A helical minibinder against an Aspergillus ankyrin repeat protein

The target is an ankyrin repeat protein from Aspergillus, or possibly one domain of it. Its site combines short stretches of helix with loops rich in acidic and aromatic residues.

Target sequence: MDLQKTELIIMSSIVTTILNASKTNNLPEVKAALDSWMAQEKPDPPRDSRWPMVDFQEALTAALEERNVEVAEELIHRGCWINTDAVIAANDSFNEETEWSSQSYDVLLRNGWDPNQGLGEVGNALNIAICADSAPVVKYLLEHGADPNDNYYLDESPLEWAKTKTPENPEIVQLLLDHGAKE

Starting binder, 90 residues: SDDDDDDEEYKKNKKLLFIALLVFEKGDKKISEVLSDEEMEDVIDFAKYKIDIYKDLIENGGYDDDVLMQLEHALEKLEELLKQLKKELN

In silico complex, binder last:
């Protein structure tokens, strides 16, 4: 068996193990698999400044989607970063009673996430929450420092964006006004 | 200056691209359930425009590796979106 092929199979298996353990909230297996992966010799590292944890971003997303907050926090501490996928996962996090849960955003915030961070073509977290018509998420973000006047990417204020929706969501409009949105 | 009137279509297309990307990334419904066929065609054209910009920045911008990888990630997302939009329009 080709040694390079064997090494690729082992590393791919470890990545898959971490993903599956992240989905099922198996923190001991995540830690053990990450330790095993880190111990593997990598003589030709890619020129990606996000390497080596770029390979585990899907695992972070999966953990956040499932509210496996200890696993999500472990992955962030190991070097995963908070990207668009992570924010969308937190935005769509519902508990077993189908109510939106702040647990995944709580993980992001306590690990230094800036709620005003730009996410490229998808704006920022507040833009996403307004687009999704998610009043609980809008409220949460505003209470945790999201700027109701940040025109990031869309060239419209959050208030202008909220008002162009049809039908307008008066709860979201009022939340924005209550937190200092300018008309 | 009233450049805002000349930019109105650009602002509309940015908003449509934002919506399309969000729907695509969330994955719980088709983009065609949210955007009309005409709007999806506008997004395709605008995404191709943005793709060309990102390719130029990656090739010619002289950025360090961290910025380059962010640009490459954005490019990949736009290319995946474009593929999905074309699929949904048939």

All structures and outcomes here are computed rather than measured, so they remain unverified predictions.

At the start, helix 1 of the binder lays Phe18 and Leu22 across a largely nonpolar patch that includes target Ile88, Val122, Ile128, Cys131 and Trp161. Around it, binder Lys14, Lys15, Lys50 and Lys77 pair with target Asp155, Glu156, Glu121 and Asp85, respectively. Each variant is compared with the parent sequence, meaning the best design so far.

We begin with K26S+H73Y+A74D. Binder Lys26 grazes target Asp92, His73 grazes target Arg50, and Ala74 has no steady partner. Compared with the parent sequence, this variant shows a large gain in predicted affinity, and it becomes the new parent. Ser26 rests against target Phe94, while Tyr73 lies on target Thr84 and Asp85, hydrogen bonding to the latter's backbone and side chain. The tyrosine offers a plausible explanation, but its share cannot be separated from the others.

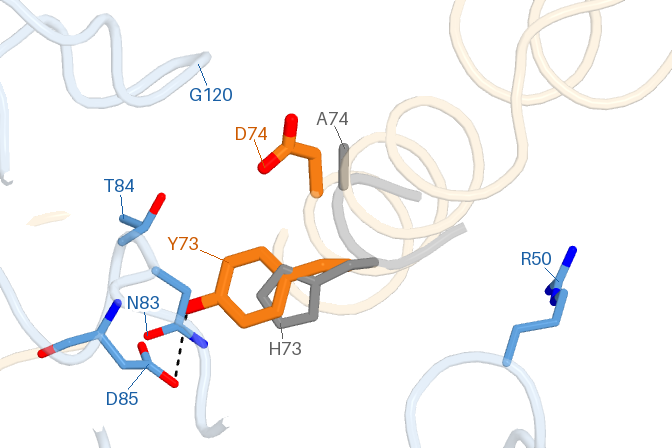
H73Y and A74D near target Arg50, Thr84, Asp85 and Gly120, with old side chains gray, new ones orange and target residues blue. In every panel, a dashed line is a polar contact in that particular model; the text goes by what most predictions agree on, which may be fewer bonds.

D28K changes a binder loop residue that only brushes target Phe94 and Asn95. The variant behaves in the model as an improved binder and is carried forward. Lys28 settles against both residues, and binder Lys29 also reaches the phenylalanine. Removing a negative charge probably helps beside a target loop that carries Asp92 and Glu96.

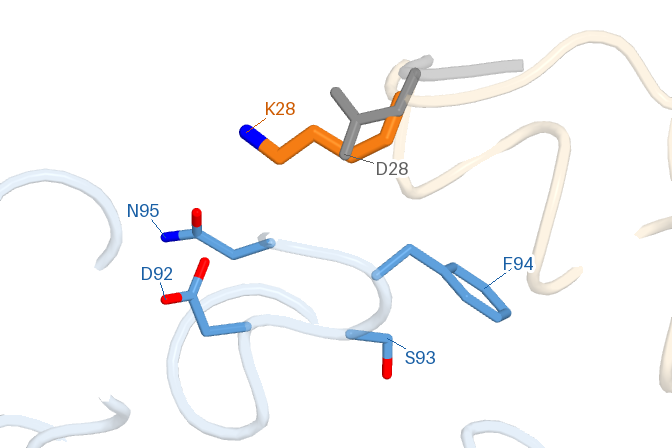
D28K beside target Asp92, Ser93, Phe94 and Asn95.

K28W+D66W replaces that lysine, which lies on target Phe94 and Asn95, along with binder Asp66, which has no steady contact. Between parent and variant, neither is predicted to be the better binder, so the parent stays. Trp28 keeps target Phe94 and Trp66 finds target Trp51, but binder Val23 and Lys29 lose the phenylalanine. The gains and losses may cancel.

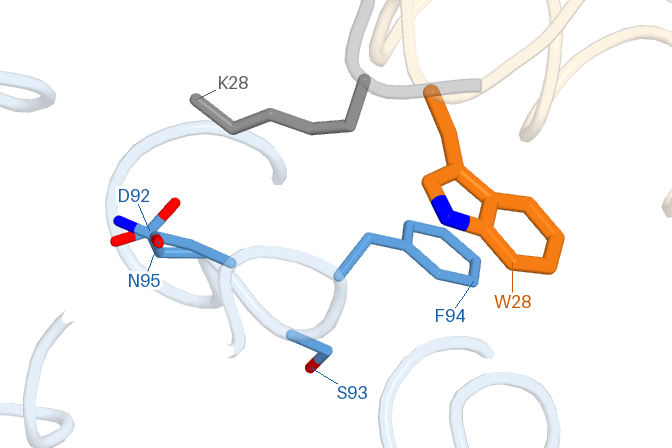
K28W beside target Asp92, Ser93, Phe94 and Asn95.

L22E alters the binder leucine seated on target Phe94, Ile128 and Cys131. When it is introduced, predicted binding is greatly weakened, and the leucine is kept. The binder can no longer be placed reliably on the target, probably because a carboxylate would have to shed water to enter this nonpolar patch, with no countercharge to compensate.

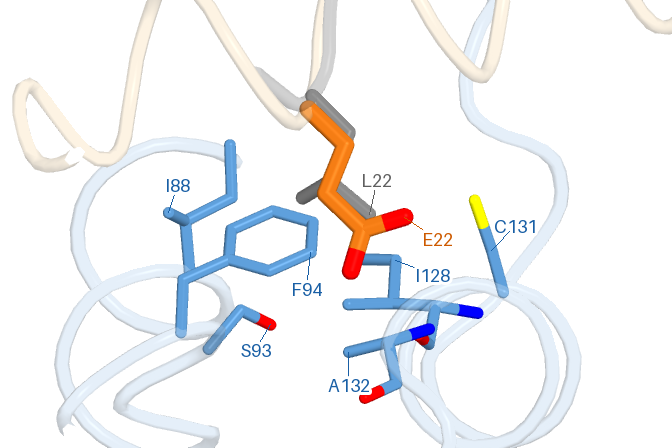
L22E laid onto the parent's pose, among target Ile88, Phe94, Ile128 and Cys131.

In K11E+L17F, the original Lys11 lightly touches target Asp155 and Glu156, and Leu17 leans on target Glu121. By the prediction, this variant may well bind far less tightly, and it is set aside. Phe17 still meets the same glutamate, but Glu11 sits near target Asp155, whose salt bridge to binder Lys14 disappears. Charge repulsion is a likely contributor, though the bulkier ring could matter too.

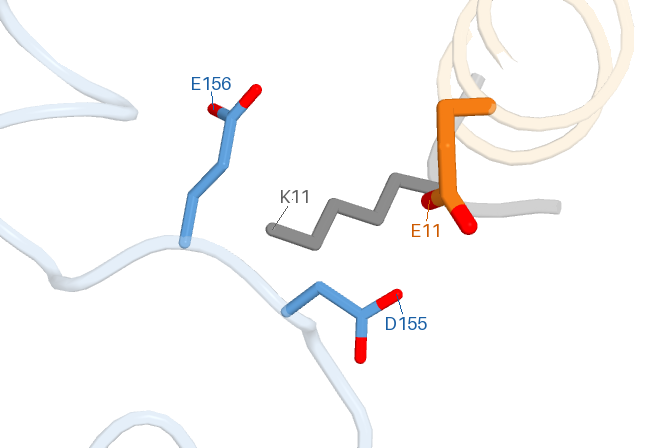
K11E near target Asp155 and Glu156.

K28E reverses the charge of the binder lysine lying against target Phe94 and Asn95. The variant is expected to lose affinity, so Lys28 remains. Glu28 retains only the phenylalanine contact. Since aspartate and glutamate both trail lysine, while tryptophan is tolerated alongside D66W, avoiding an acid here seems more important than supplying a base.

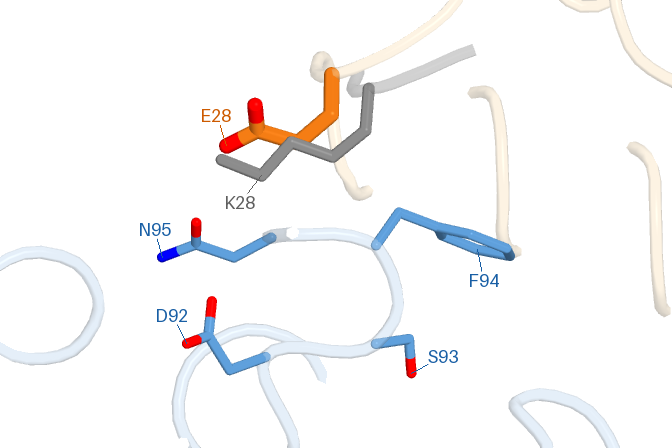
K28E beside target Asp92, Ser93, Phe94 and Asn95.

F18M+E25M changes two residues of binder helix 1. Phe18 contacts target Val122, Asn127, Ile128, Cys131 and Trp161, while Glu25 touches target Ile88 and lies close to target Asp85. Relative to the parent sequence, the variant shows a gain in computed affinity, and both changes are carried forward. Met18 keeps the ring's partners and adds target Tyr153, and Met25 covers target Thr84, Asp85 and Ile88. A more flexible fit at 18 and relief of repulsion at 25 could each contribute.

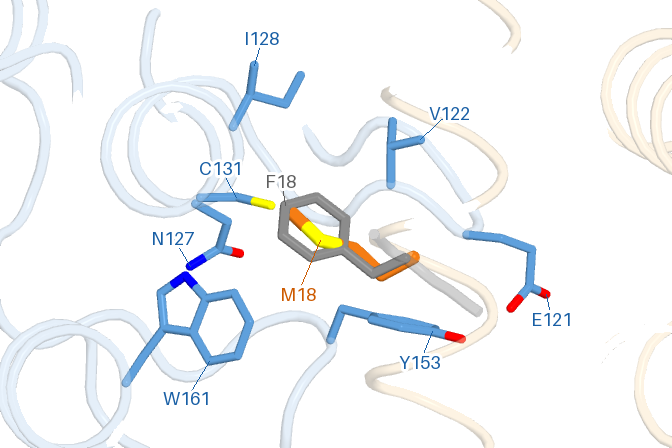
F18M among target Val122, Asn127, Ile128, Cys131, Tyr153 and Trp161.

M18W+K50H+L68D replaces that central Met18, the Lys50 paired with target Glu121, and Leu68, which skims target Arg50. The variant behaves in the model as a severely compromised binder and is dropped. Trp18 hydrogen bonds to the backbone of target Val122 but loses target Ile128, His50 forms no salt bridge, and Asp68 stays peripheral. Crowding at 18 and the lost ion pair are both reasonable suspects.

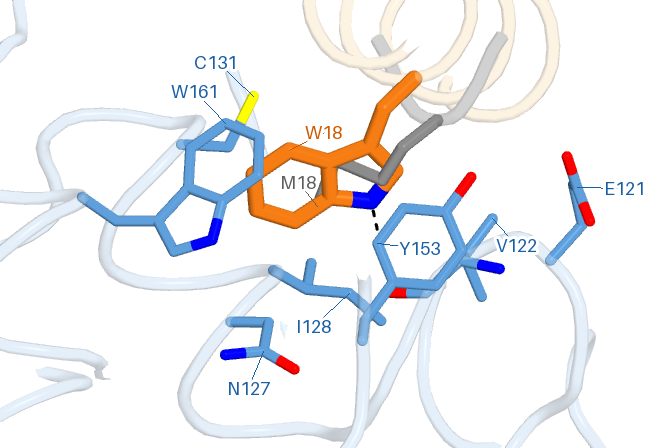
M18W among target Val122, Asn127, Ile128, Cys131, Tyr153 and Trp161.

Next is K14V+S26F+Q70N. Binder Lys14 bonds to the backbone of target Tyr153 and pairs with target Asp155, while Ser26 and Gln70 rest on target Phe94 and Trp81, respectively. Of the two designs, the better predicted binder is the parent, which stays. Val14 touches only target Leu154, and Asn70 hardly reaches the tryptophan. Phe26 spreads onto a surface including target Ile88, Ile128 and Ala132, while binder Leu22 loses target Ile88 and Phe94. The ring may be displacing useful contacts, adding to the loss of the lysine's polar bonds.

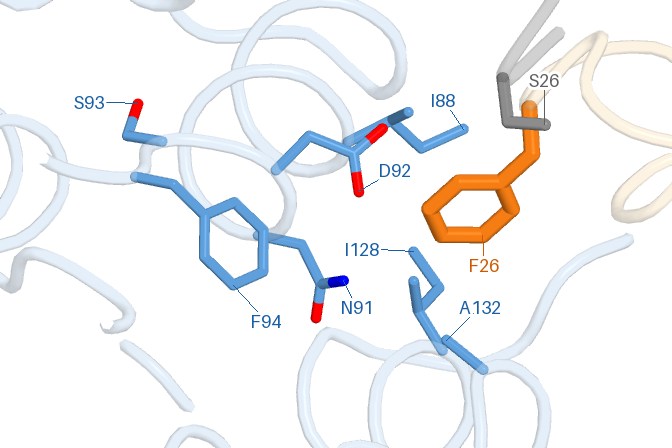
S26F near target Ile88, Asn91, Asp92, Phe94, Ile128 and Ala132.

In L17I+L21S+E76D, both binder leucines originally contact target Glu121, Leu21 also meets target Val122, and binder Glu76 has no steady partner. With these changes, modelled binding is left essentially unchanged, and the parent is retained. Ile17 and Ser21 make only glancing contacts, and Asp76 remains free. Close packing by these two leucines therefore seems dispensable.

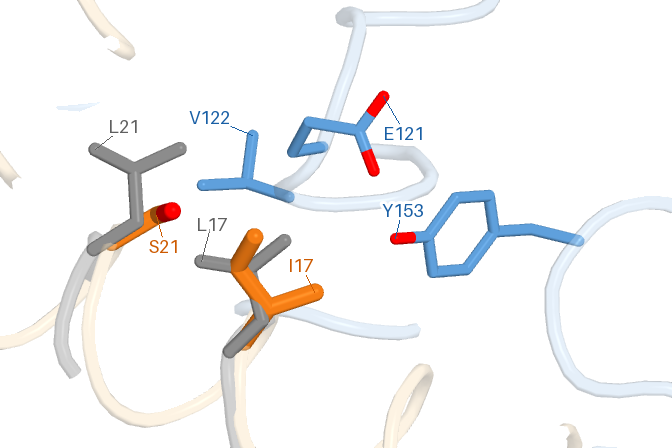
L21S and L17I facing target Glu121, Val122 and Tyr153.

K14F+K15L+E72W replaces binder residues that form salt bridges to target Asp155, Glu156 and Arg50, respectively. The model suggests that the variant may well bind less tightly, and it is not kept. Phe14 lies against target Glu121, Leu154 and Trp161, Leu15 preserves a contact with that tryptophan, and Trp72 finds no steady partner. The nonpolar contacts apparently fail to repay the lost ion pairs.

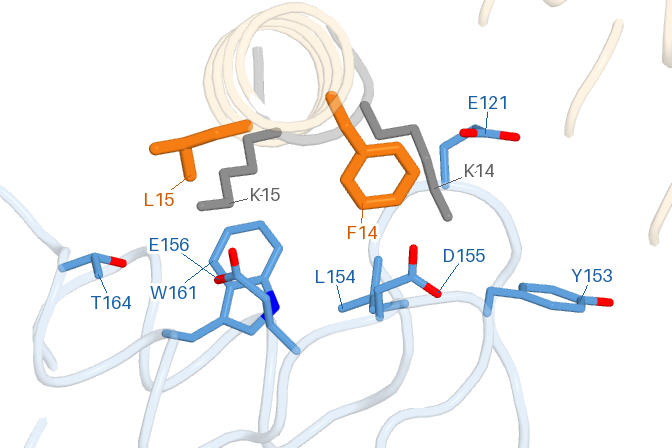
K14F and K15L near target Glu121, Leu154, Asp155, Glu156 and Trp161.

L17F+S26H+D74N alters binder Leu17 on target Glu121, Ser26 on target Phe94, and Asp74 at the edge of target Gly120. This variant is expected to lose a great deal of affinity, so the parent stands. Phe17 keeps its partner, His26 adds target Ile88, and Asn74 has no steady contact. As in the earlier variant containing L17F, binder Lys14 loses its bridge to target Asp155. That casts suspicion on the ring, although neither variant isolates it.

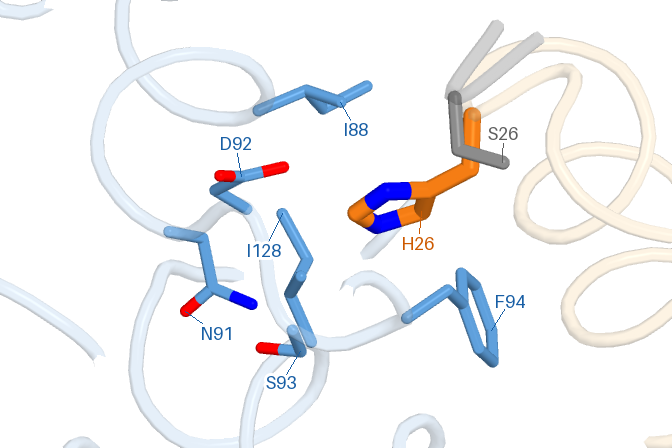
S26H near target Ile88, Asp92, Phe94 and Ile128.

L21V+L78F changes two binder leucines that touch target Glu121, with Leu21 also on target Val122. Against the parent sequence, it shows a large loss of predicted affinity and is discarded. Val21 keeps only the valine contact and Phe78 stays on the glutamate, while binder Tyr73 loses target Asn83 and its bond to the backbone of target Asp85. The larger ring may shift helix 3, though valine, a poor helix former, could also contribute.

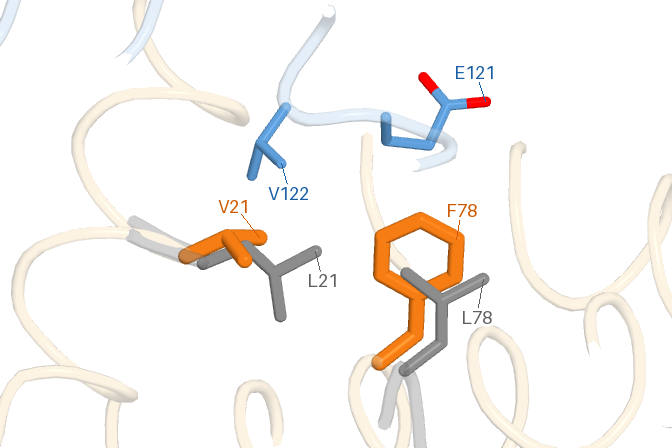
L21V and L78F beside target Glu121 and Val122.

L22E+K50N replaces binder Leu22, now against target Ile88, Phe94, Ile128 and Cys131, and Lys50, the partner of target Glu121. It behaves in the prediction as a badly compromised binder and is not adopted. No reliable binding arrangement emerges. L22E alone does the same to an earlier parent, so the effect of K50N cannot be read from this result.

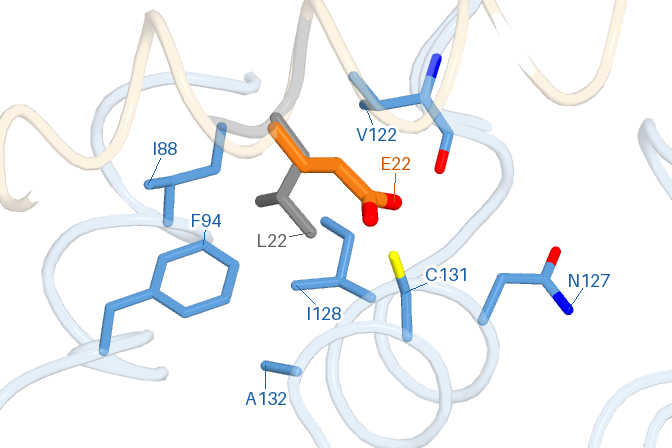
L22E superposed on the parent's pose, with target Ile88, Phe94, Val122, Ile128 and Cys131.

L17Y changes only the binder leucine leaning on target Glu121. Of parent and variant, the parent is the better predicted binder and is kept. Tyr17 gains a hydrogen bond to that glutamate, yet binder Met25 loses target Asp85 and binder Tyr73 loses target Asn83. Together with the phenylalanine variants, this suggests that an aromatic ring at 17 disturbs how the binder seats.

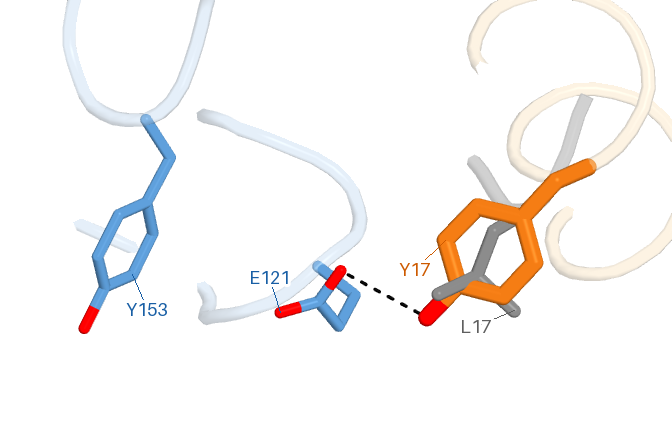
L17Y beside target Glu121 and Tyr153.

L21M replaces the binder leucine on target Glu121 and Val122. When it is introduced, computed binding is essentially unchanged, and the parent stays. Met21 contacts only the valine, which fits the earlier indication that this position has some latitude.

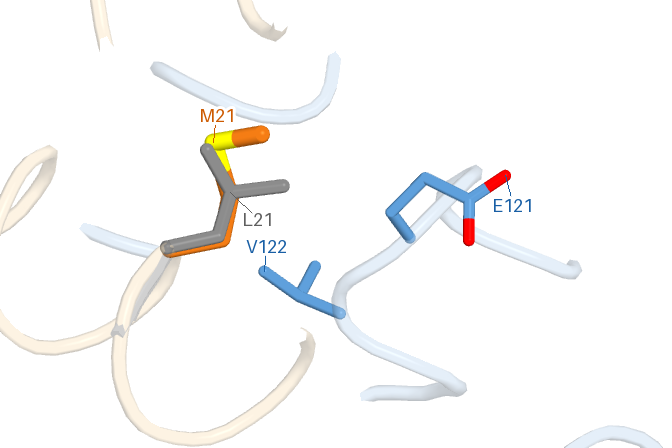
L21M beside target Glu121 and Val122.

The best design overall carries F18M+E25M+K26S+D28K+H73Y+A74D. It is predicted to bind far better than the start, and its interface is modelled with confidence.

Final binder: SDDDDDDEEYKKNKKLLMIALLVFMSGKKKISEVLSDEEMEDVIDFAKYKIDIYKDLIENGGYDDDVLMQLEYDLEKLEELLKQLKKELN

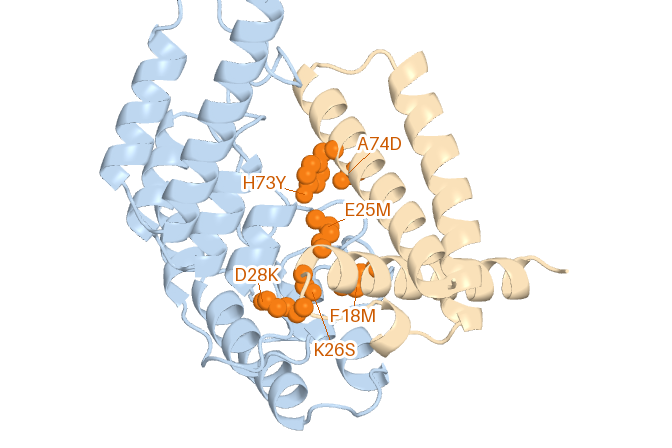
The final complex, with the target pale blue, the binder pale orange and side chains that differ from the start as orange spheres.

Against this target, the predictions favor a nonpolar stripe on binder helix 1. Leu22 is its best-supported member, covering target Ile88, Phe94, Ile128 and Cys131, with methionines at 18 and 25 favored as a pair. On helix 3, Tyr73 hydrogen bonds to target Asp85, though its benefit is seen only together with Ser26 and Asp74. Around this core, the favored design meets the target's acids with lysines at binder positions 14, 15, 28, 50 and 77.

The predictions argue most directly against an acid at binder position 22 or 28 and an aromatic ring at 17. Less certainly, because the changes come in combination, they disfavor tryptophan at 18, rings at 26 or 78, an acid at 11, and giving up the lysine salt bridges. Added bulk often makes new contacts without improving predicted binding, so the favored pattern is moderately sized nonpolar side chains at the center and complementary charges at the rim.